# Fitting a minibinder to a GGDEF domain protein

How can a small protein grip a surface where greasy side chains sit among acids and bases? It must cover nonpolar groups without stranding charged ones away from water. That is the problem posed by this largely helical site on a GGDEF domain-containing protein from Desulfuribacillus alkaliarsenatis.

Target sequence: MHKELEKTKLELEKWKYYAQRDDMTEILNRREGIILLSQEIELTKETKKPLTICFVDIDELKKVNDTFGHIEGDNLIIDAVNIIKDNIRKYDIAFRFAGDEFIIIFPNTNMKSAEEVWNRIRGKIDSFNKTAKKYKIGLSYGIVEYPLNKNLSVNDYIKLADKKMYQFKNLKH

Starting binder, 72 residues: PNFSDLEDDEEYDEIAKGIREAFLEVMARRAQERAANGDDDDDDDAANLDDEELDELRREIRAGFEEWAAAQ

This is the structural model for those sequences.
């Protein structure tokens, strides 16, 4: 009885871990990310401490897939995510929003401080690209501090960051 | 950028609703506890919470959300 209960608890903890994470990258999946972002939105409204997110898109993933195959496209995604994971702060959260899209949540962080963290990540991406043999990692991004005067829904907040990312993508051209 | 279909948008709205309801229940419970202990509301302003107190609040909200989700 006691031994069977401990085994069942371990299996439940394993299923929770996998249920919360993206299979390919092991960062949080979309559903868990939305839960945590919704929580941070309530906290920023209550505490008045700042909240910032970064919406990230991987540039030209289709081209890498077409040139080198889907395994190398998957490797590009994994490489980008690993650089992000290794360079965000302890309380920062990354989750996979869609196939080539990610969101970083920066709790208790204003726009300027989030940009400093993100710029460090971009520097690491640049370093990766200097020794890359097959593909280079290009990222488009939008950073938005939660506008406390607008009471945005989680969807509206993500849409603002997505719009900024799209504007960034257009300026590159 | 590609959001999923309308069903996914409704799921996100439901998650946000559950988090909001859990948050309000936690804040109401904490306010009742402060009143029962005779604490001054000015001293308990949420803006004054330190990192450890915020982490405890996050845990309470998440627990309330899990309870809410199980009841749906």
């Amino acid at each position: 009885m006691h031994k069977e209960l401990e085994k069942t608890k371990l299996e439940l903890e394993k299923w929770k871990y996998y249920a919360q994470r993206d299979d390919m990258t092991e960062i949080l999946n979309r559903r868990e990310g939305i839960i945590l972002l919704s929580q941070e939105i309530e906290l920023t409204k209550e505490t008045k401490k700042p909240l910032t997110i970064c919406f990230v898109d991987i540039d030209e993933l289709k081209k890498v897939n077409d040139t080198f195959g889907h395994i190398e496209g998957d490797n590009l995604i994994i490489d980008a995510v690993n650089i992000i994971k290794d360079n965000i702060r302890k309380y920062d959260i990354a989750f996979r929003f869609a196939g080539d899209e990610f969101i970083i949540i920066f709790p208790n962080t204003n726009m300027k401080s989030a940009e400093e963290v993100w710029n460090r990540i971009r520097g690491k991406i640049d370093s990766f690209n200097k020794t890359a043999k097959k593909y280079k990692i290009g990222l488009s991004y939008g950073i938005v501090e939660y506008p406390l005067n607008k009471n945005l829904s989680v969807n509206d907040y993500i849409k603002l960051a997505d719009k900024k990312m799209y504007q960034f993508k257009n300026l590159k051209h | 950028p590609n959001f999923s279909d309308l069903e996914d948008d409704e799921e996100y709205d439901e998650i946000a609703k559950g988090i909001r309801e859990a948050f309000l229940e936690v804040m109401a419970r904490r306010a009742q506890e402060r009143a029962a202990n005779g604490d001054d509301d000015d001293d308990d302003d949420a803006a004054n919470l330190d990192d450890e107190e915020l982490d405890e609040l996050r845990r309470e909200i998440r627990a309330g959300f899990e309870e809410w989700a199980a009841a749906q």

All structures and outcomes here are unverified model predictions, not measurements. Each trial mutates the baseline, the best design so far, which is initially the starting binder.

## Where the binder's helices meet the target

Trial 1. The binder's Arg58, in helix 2, forms a salt bridge with target Glu40, a backbone hydrogen bond with Gln39, and contacts with Gln39 and Leu43. Any binding benefit from R58V?

Result: None; it is predicted to be a large liability. The model finds no reliable placement for the binder. Valine probably lacks both the reach and the charge this position needs.

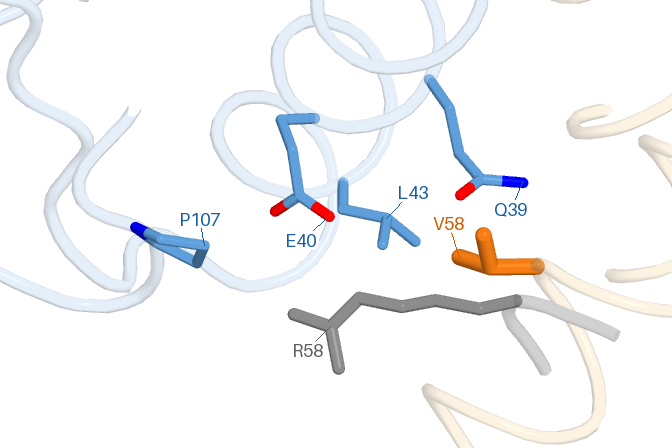
R58V overlaid on the baseline pose near target Gln39, Glu40 and Leu43, with the old side chain gray, the new one orange and target residues blue. Throughout, dashed lines are the polar contacts of just the one model drawn; the text counts only contacts that most of the models share.

Trial 2. Binder Ile15, in helix 1, rests against target Ile34 and Ile35. Could you tell me whether I15L is likely to hurt the interaction?

Result: Yes, it likely hurts badly, and the docking becomes uncertain. Leucine is about as greasy but branches farther from the backbone, suggesting that shape matters here.

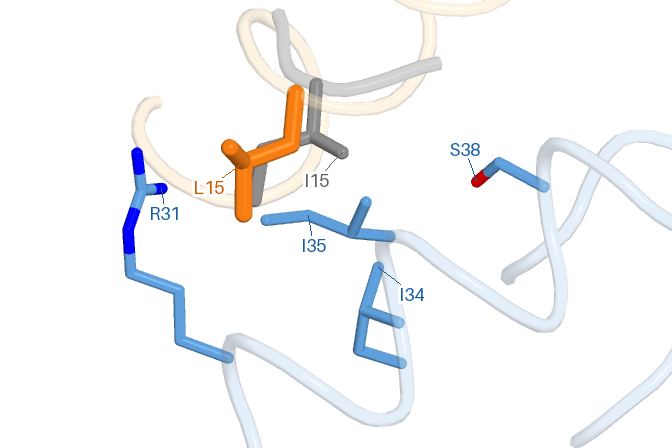
I15L overlaid on the baseline pose beside target Ile34 and Ile35.

Trial 3. Binder Tyr12, in helix 1, hydrogen-bonds to target Arg30 and also lies against Ile34, Phe97 and Asn155. Is Y12W something I'd regret ordering?

Result: Probably; predicted binding gets far worse. No convincing complex emerges, perhaps because tryptophan's double ring is too bulky for the space.

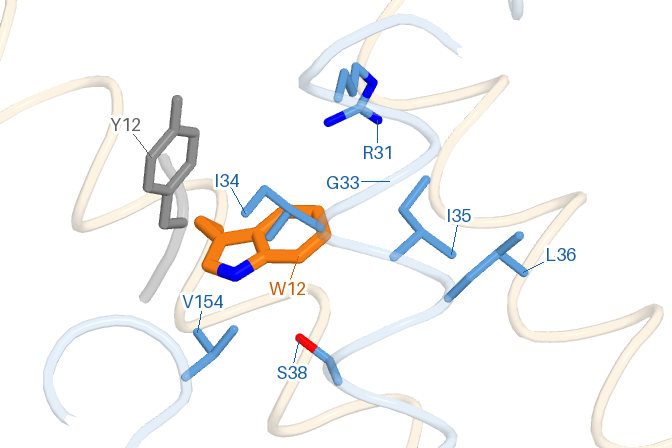
Y12W overlaid on the baseline pose near target Arg31, Ile34 and Val154.

Trial 4. Binder Arg58 pairs with target Glu40. Up, down, or flat: binding after R58E?

Result: Far down, the model predicts, with no dependable binding geometry. Reversing the charge presumably replaces attraction to Glu40 with repulsion.

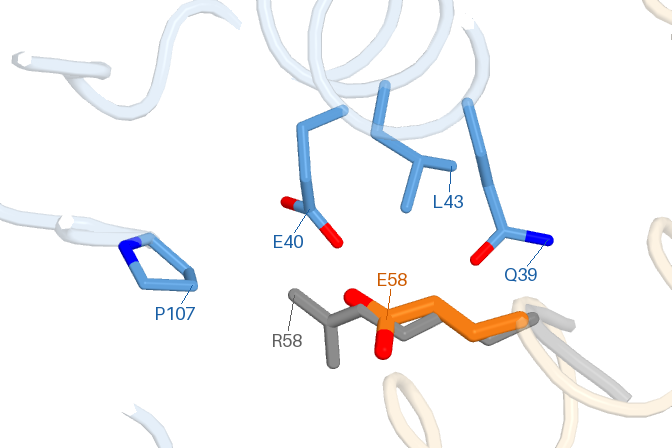
R58E overlaid on the baseline pose near target Gln39, Glu40 and Leu43.

Trial 5. Binder Asp13, in helix 1, has no lasting contact with the target. Any binding benefit from D13A?

Result: No predicted benefit, no harm. Alanine also stays clear of the target, which may explain the tolerance. Elsewhere, binder Asp55 meets target Tyr91, while binder Leu54 leaves target Lys49. The baseline keeps Asp13.

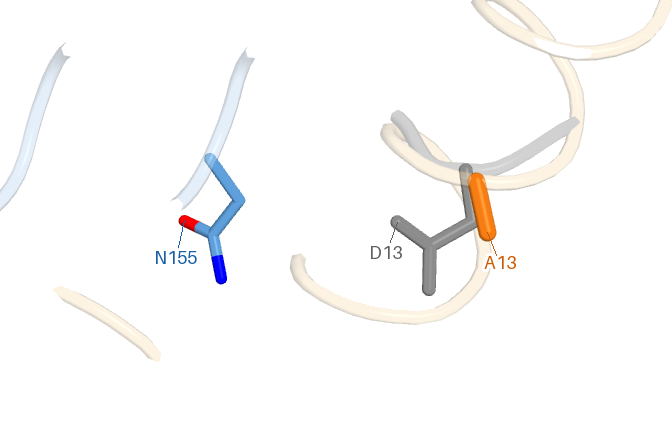
D13A shown with target Asn155.

Trial 6. Besides carrying a charge, binder Arg58 lays its long stem against target Gln39 and Leu43. Is R58L likely to hurt the interaction?

Result: Yes, a severe loss is predicted, and the binder's position becomes unclear. With valine, glutamate and leucine all faring poorly, the likely requirement is a long, positive side chain that reaches Glu40.

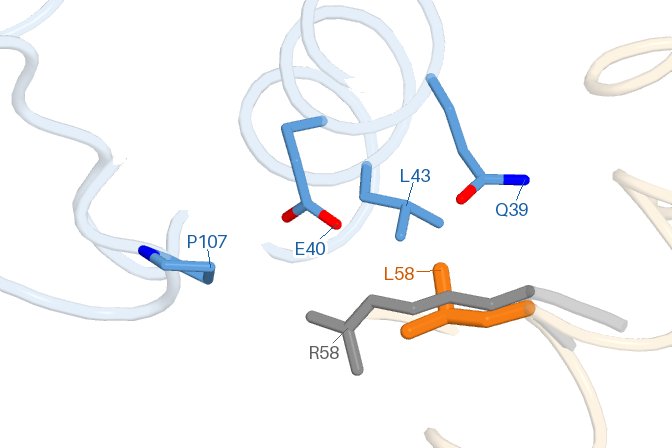
R58L overlaid on the baseline pose near target Gln39, Glu40 and Leu43.

Trial 7. Binder Leu54, in helix 2, leans on Lys49 in a target loop. Would I regret ordering L54Q?

Result: Probably; computed binding is much worse, without a trustworthy pose. Lysine's stem is hydrocarbon, and a polar amide may cover it less well than leucine does.

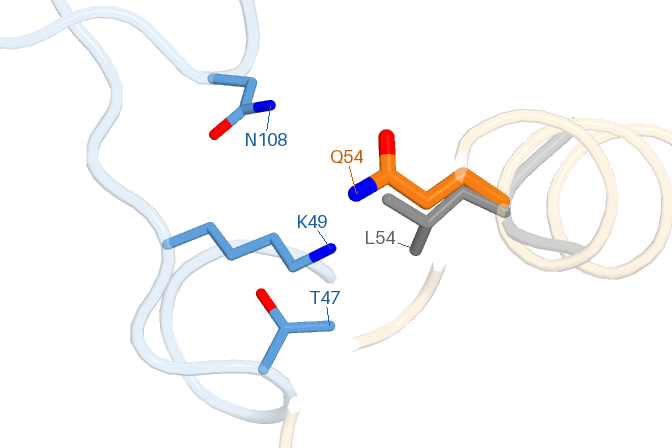
L54Q overlaid on the baseline pose near target Thr47 and Lys49.

## The N-terminal loop and helix 1

Trial 8. Pro1, at the binder's tip, makes no persistent target contact. Up, down, or flat after P1I?

Result: Flat, by prediction. Ile1 makes a backbone hydrogen bond to target Glu101, and binder Asp51 meets target Tyr91. Binder Arg20 moves away from target Lys45, and binder Arg58 loses its packing against target Gln39. These changes may be minor or may cancel. Pro1 stays.

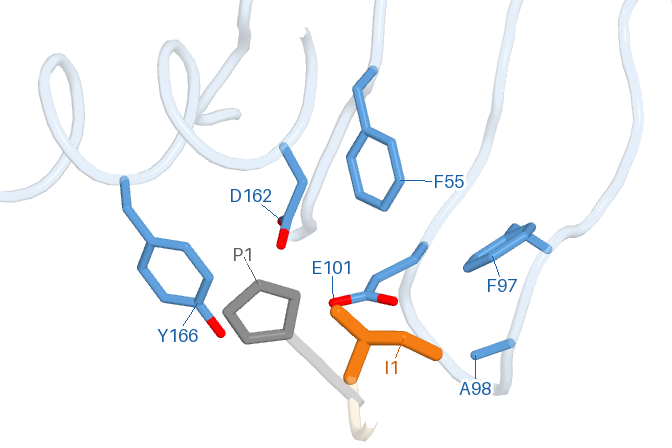
P1I shown with target Phe97, Glu101, Asp162 and Tyr166.

Trial 9. Binder Asp9, in the loop before helix 1, only grazes target Asn155. Any binding benefit from D9Q?

Result: None; it is a major predicted liability that leaves the complex ill-defined. So faint a contact does not explain this. Aspartate often stabilizes the start of a helix, and it might do so here.

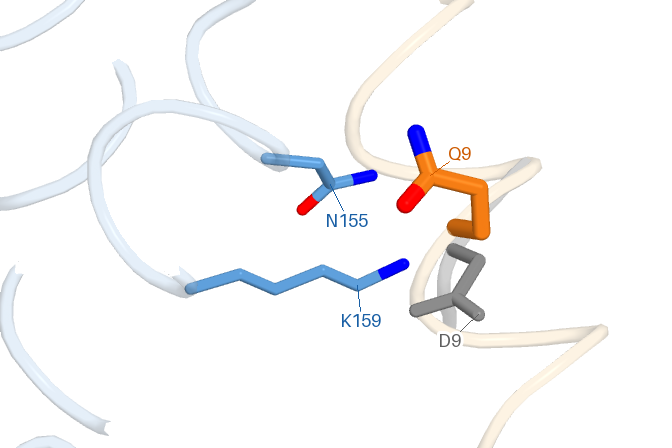
D9Q overlaid on the baseline pose near target Asn155 and Lys159.

Trial 10. Binder Ile15 covers target Ile34 and Ile35. Could you tell me whether I15Q is likely to hurt?

Result: Yes, it likely does great harm, and no credible docking remains. An amide is a poor partner for these hydrocarbons. Together with I15L, this suggests the spot needs both isoleucine's greasiness and its shape.

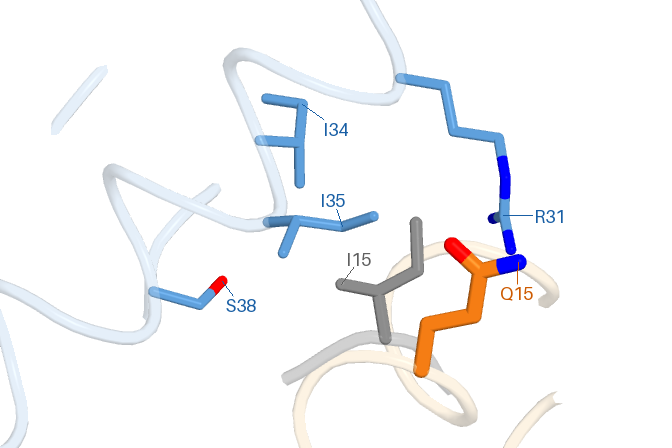
I15Q overlaid on the baseline pose beside target Ile34 and Ile35.

## The two ends of helix 2

Trial 11. Binder Phe65, late in helix 2, sits against target Ile35. Is F65L an order I'd regret?

Result: Probably; predicted binding gets worse. Leucine still touches Ile35, but packing is lost between binder Arg20 and target Glu42, and between binder Arg58 and target Gln39. The larger ring may help seat both helices.

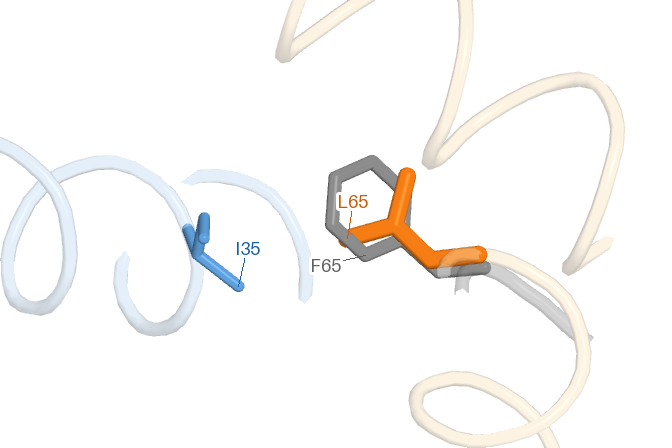
F65L shown with target Ile35.

Trial 12. Binder Leu54, early in the same helix, touches target Lys49. Up, down, or flat after L54A?

Result: Down in the model, though less than with glutamine. Alanine keeps no regular target contact, the binder shifts, and its Arg20 moves away from target Lys45. Both mutations point toward a sizeable nonpolar residue here, although D13A loses the Lys49 contact harmlessly, so leucine may also support the binder's own fold.

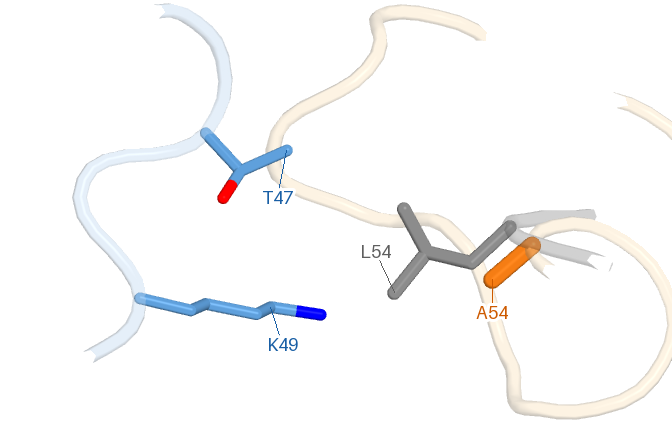
L54A shown with target Thr47 and Lys49.

## Along the face of helix 1

Trial 13. Binder Phe23 lies across target Glu42 and Glu46. Any binding benefit from F23K?

Result: None; the predicted penalty is large, and the model cannot place the binder with assurance. Although lysine complements the acids in charge, a flat ring covering their carbon stems appears to matter more.

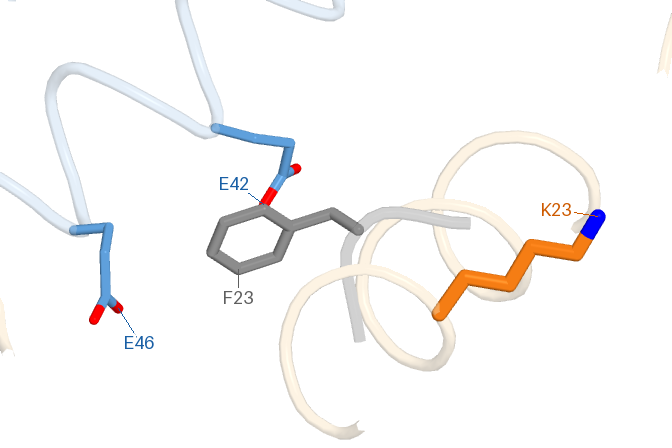
F23K overlaid on the baseline pose near target Glu42 and Glu46.

Trial 14. Binder Arg20 lies against target Glu42 and forms a salt bridge with it, but also sits near the positive Lys45. Is R20K likely to hurt the interaction?

Result: No, it should actually help, according to the model. Lys20 still touches Glu42, while the salt bridge and the close approach to Lys45 both disappear. Reduced repulsion or a better fit for the slimmer side chain could be responsible. R20K joins the baseline.

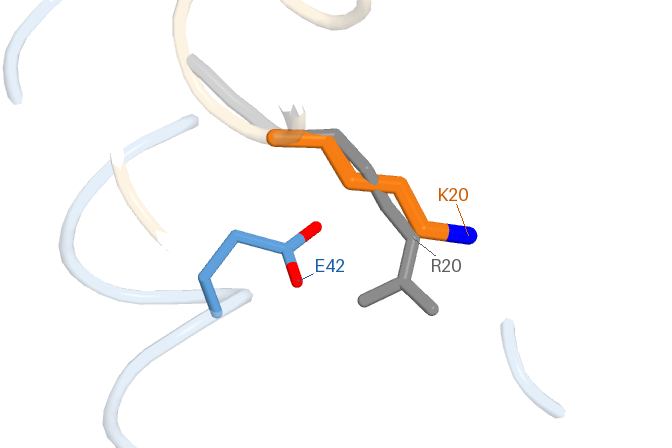
R20K shown with target Glu42.

Trial 15. Binder Tyr12 hydrogen-bonds to target Arg30 and contacts Ile34, Phe97 and Asn155. With Lys20 in place, would I regret ordering Y12T?

Result: No, it improves predicted binding. Threonine gives up Arg30 and Phe97 but nestles against Ile34, Val154 and Asn155. The binder's loop gains contacts: Leu6 with target Phe97 and Asp162, and Ser4 with target Tyr166. Binder Asp8 loses its salt bridge to target Arg30, and binder Ile61 leaves target Leu43. A smaller residue plausibly makes room for the loop, which also fits tryptophan's poor showing. Y12T is carried forward.

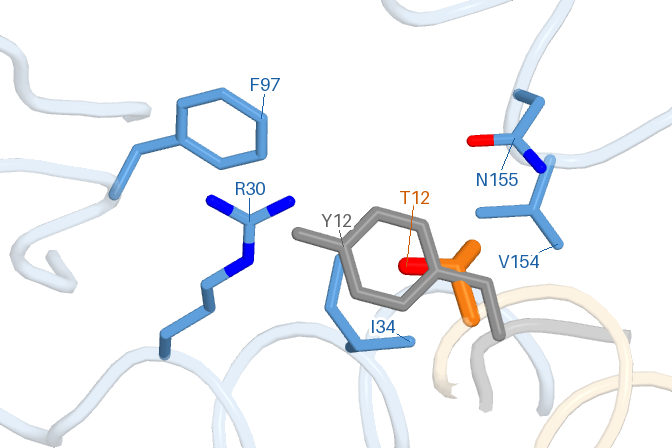
Y12T shown with target Arg30, Ile34, Phe97, Val154 and Asn155.

## The complete interface

The best design overall carries Y12T/R20K. It is predicted to bind far better than the starting binder, with a confidently modelled interface.

Final sequence: PNFSDLEDDEETDEIAKGIKEAFLEVMARRAQERAANGDDDDDDDAANLDDEELDELRREIRAGFEEWAAAQ

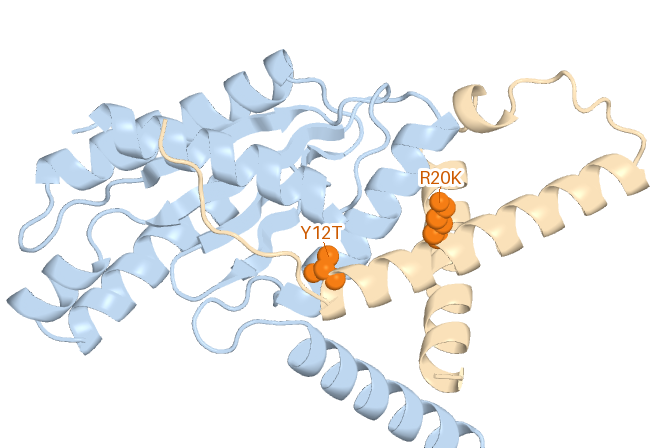
The final complex, with the target pale blue, the binder pale orange and the Y12T/R20K side chains as orange spheres.

What does this target want? The predictions favor nonpolar cover along its helix, with binder Ile15 on target Ile34 and Ile35, Phe65 on Ile35, and Phe23 across Glu42 and Glu46. They also favor binder Leu54 beside target Lys49, and the long, positive Arg58 reaching target Glu40.

At binder position 12, they prefer compact threonine, with the preceding loop lying against target Phe97, Asp162 and Tyr166. Binder Asp9 is worth keeping, and in the final model it forms a salt bridge with target Arg30. Lysine is preferred to arginine at position 20, although it too ends up near target Lys45, so relief of repulsion is a doubtful explanation. Positions 1 and 13 tolerate the mutations tried.

The predictions argue against extra bulk at binder position 12, losing the positive charge at 58, polar replacements at 15, 23 or 54, and smaller side chains at 54 or 65. Even a swap as mild as isoleucine to leucine at 15 is predicted to be costly.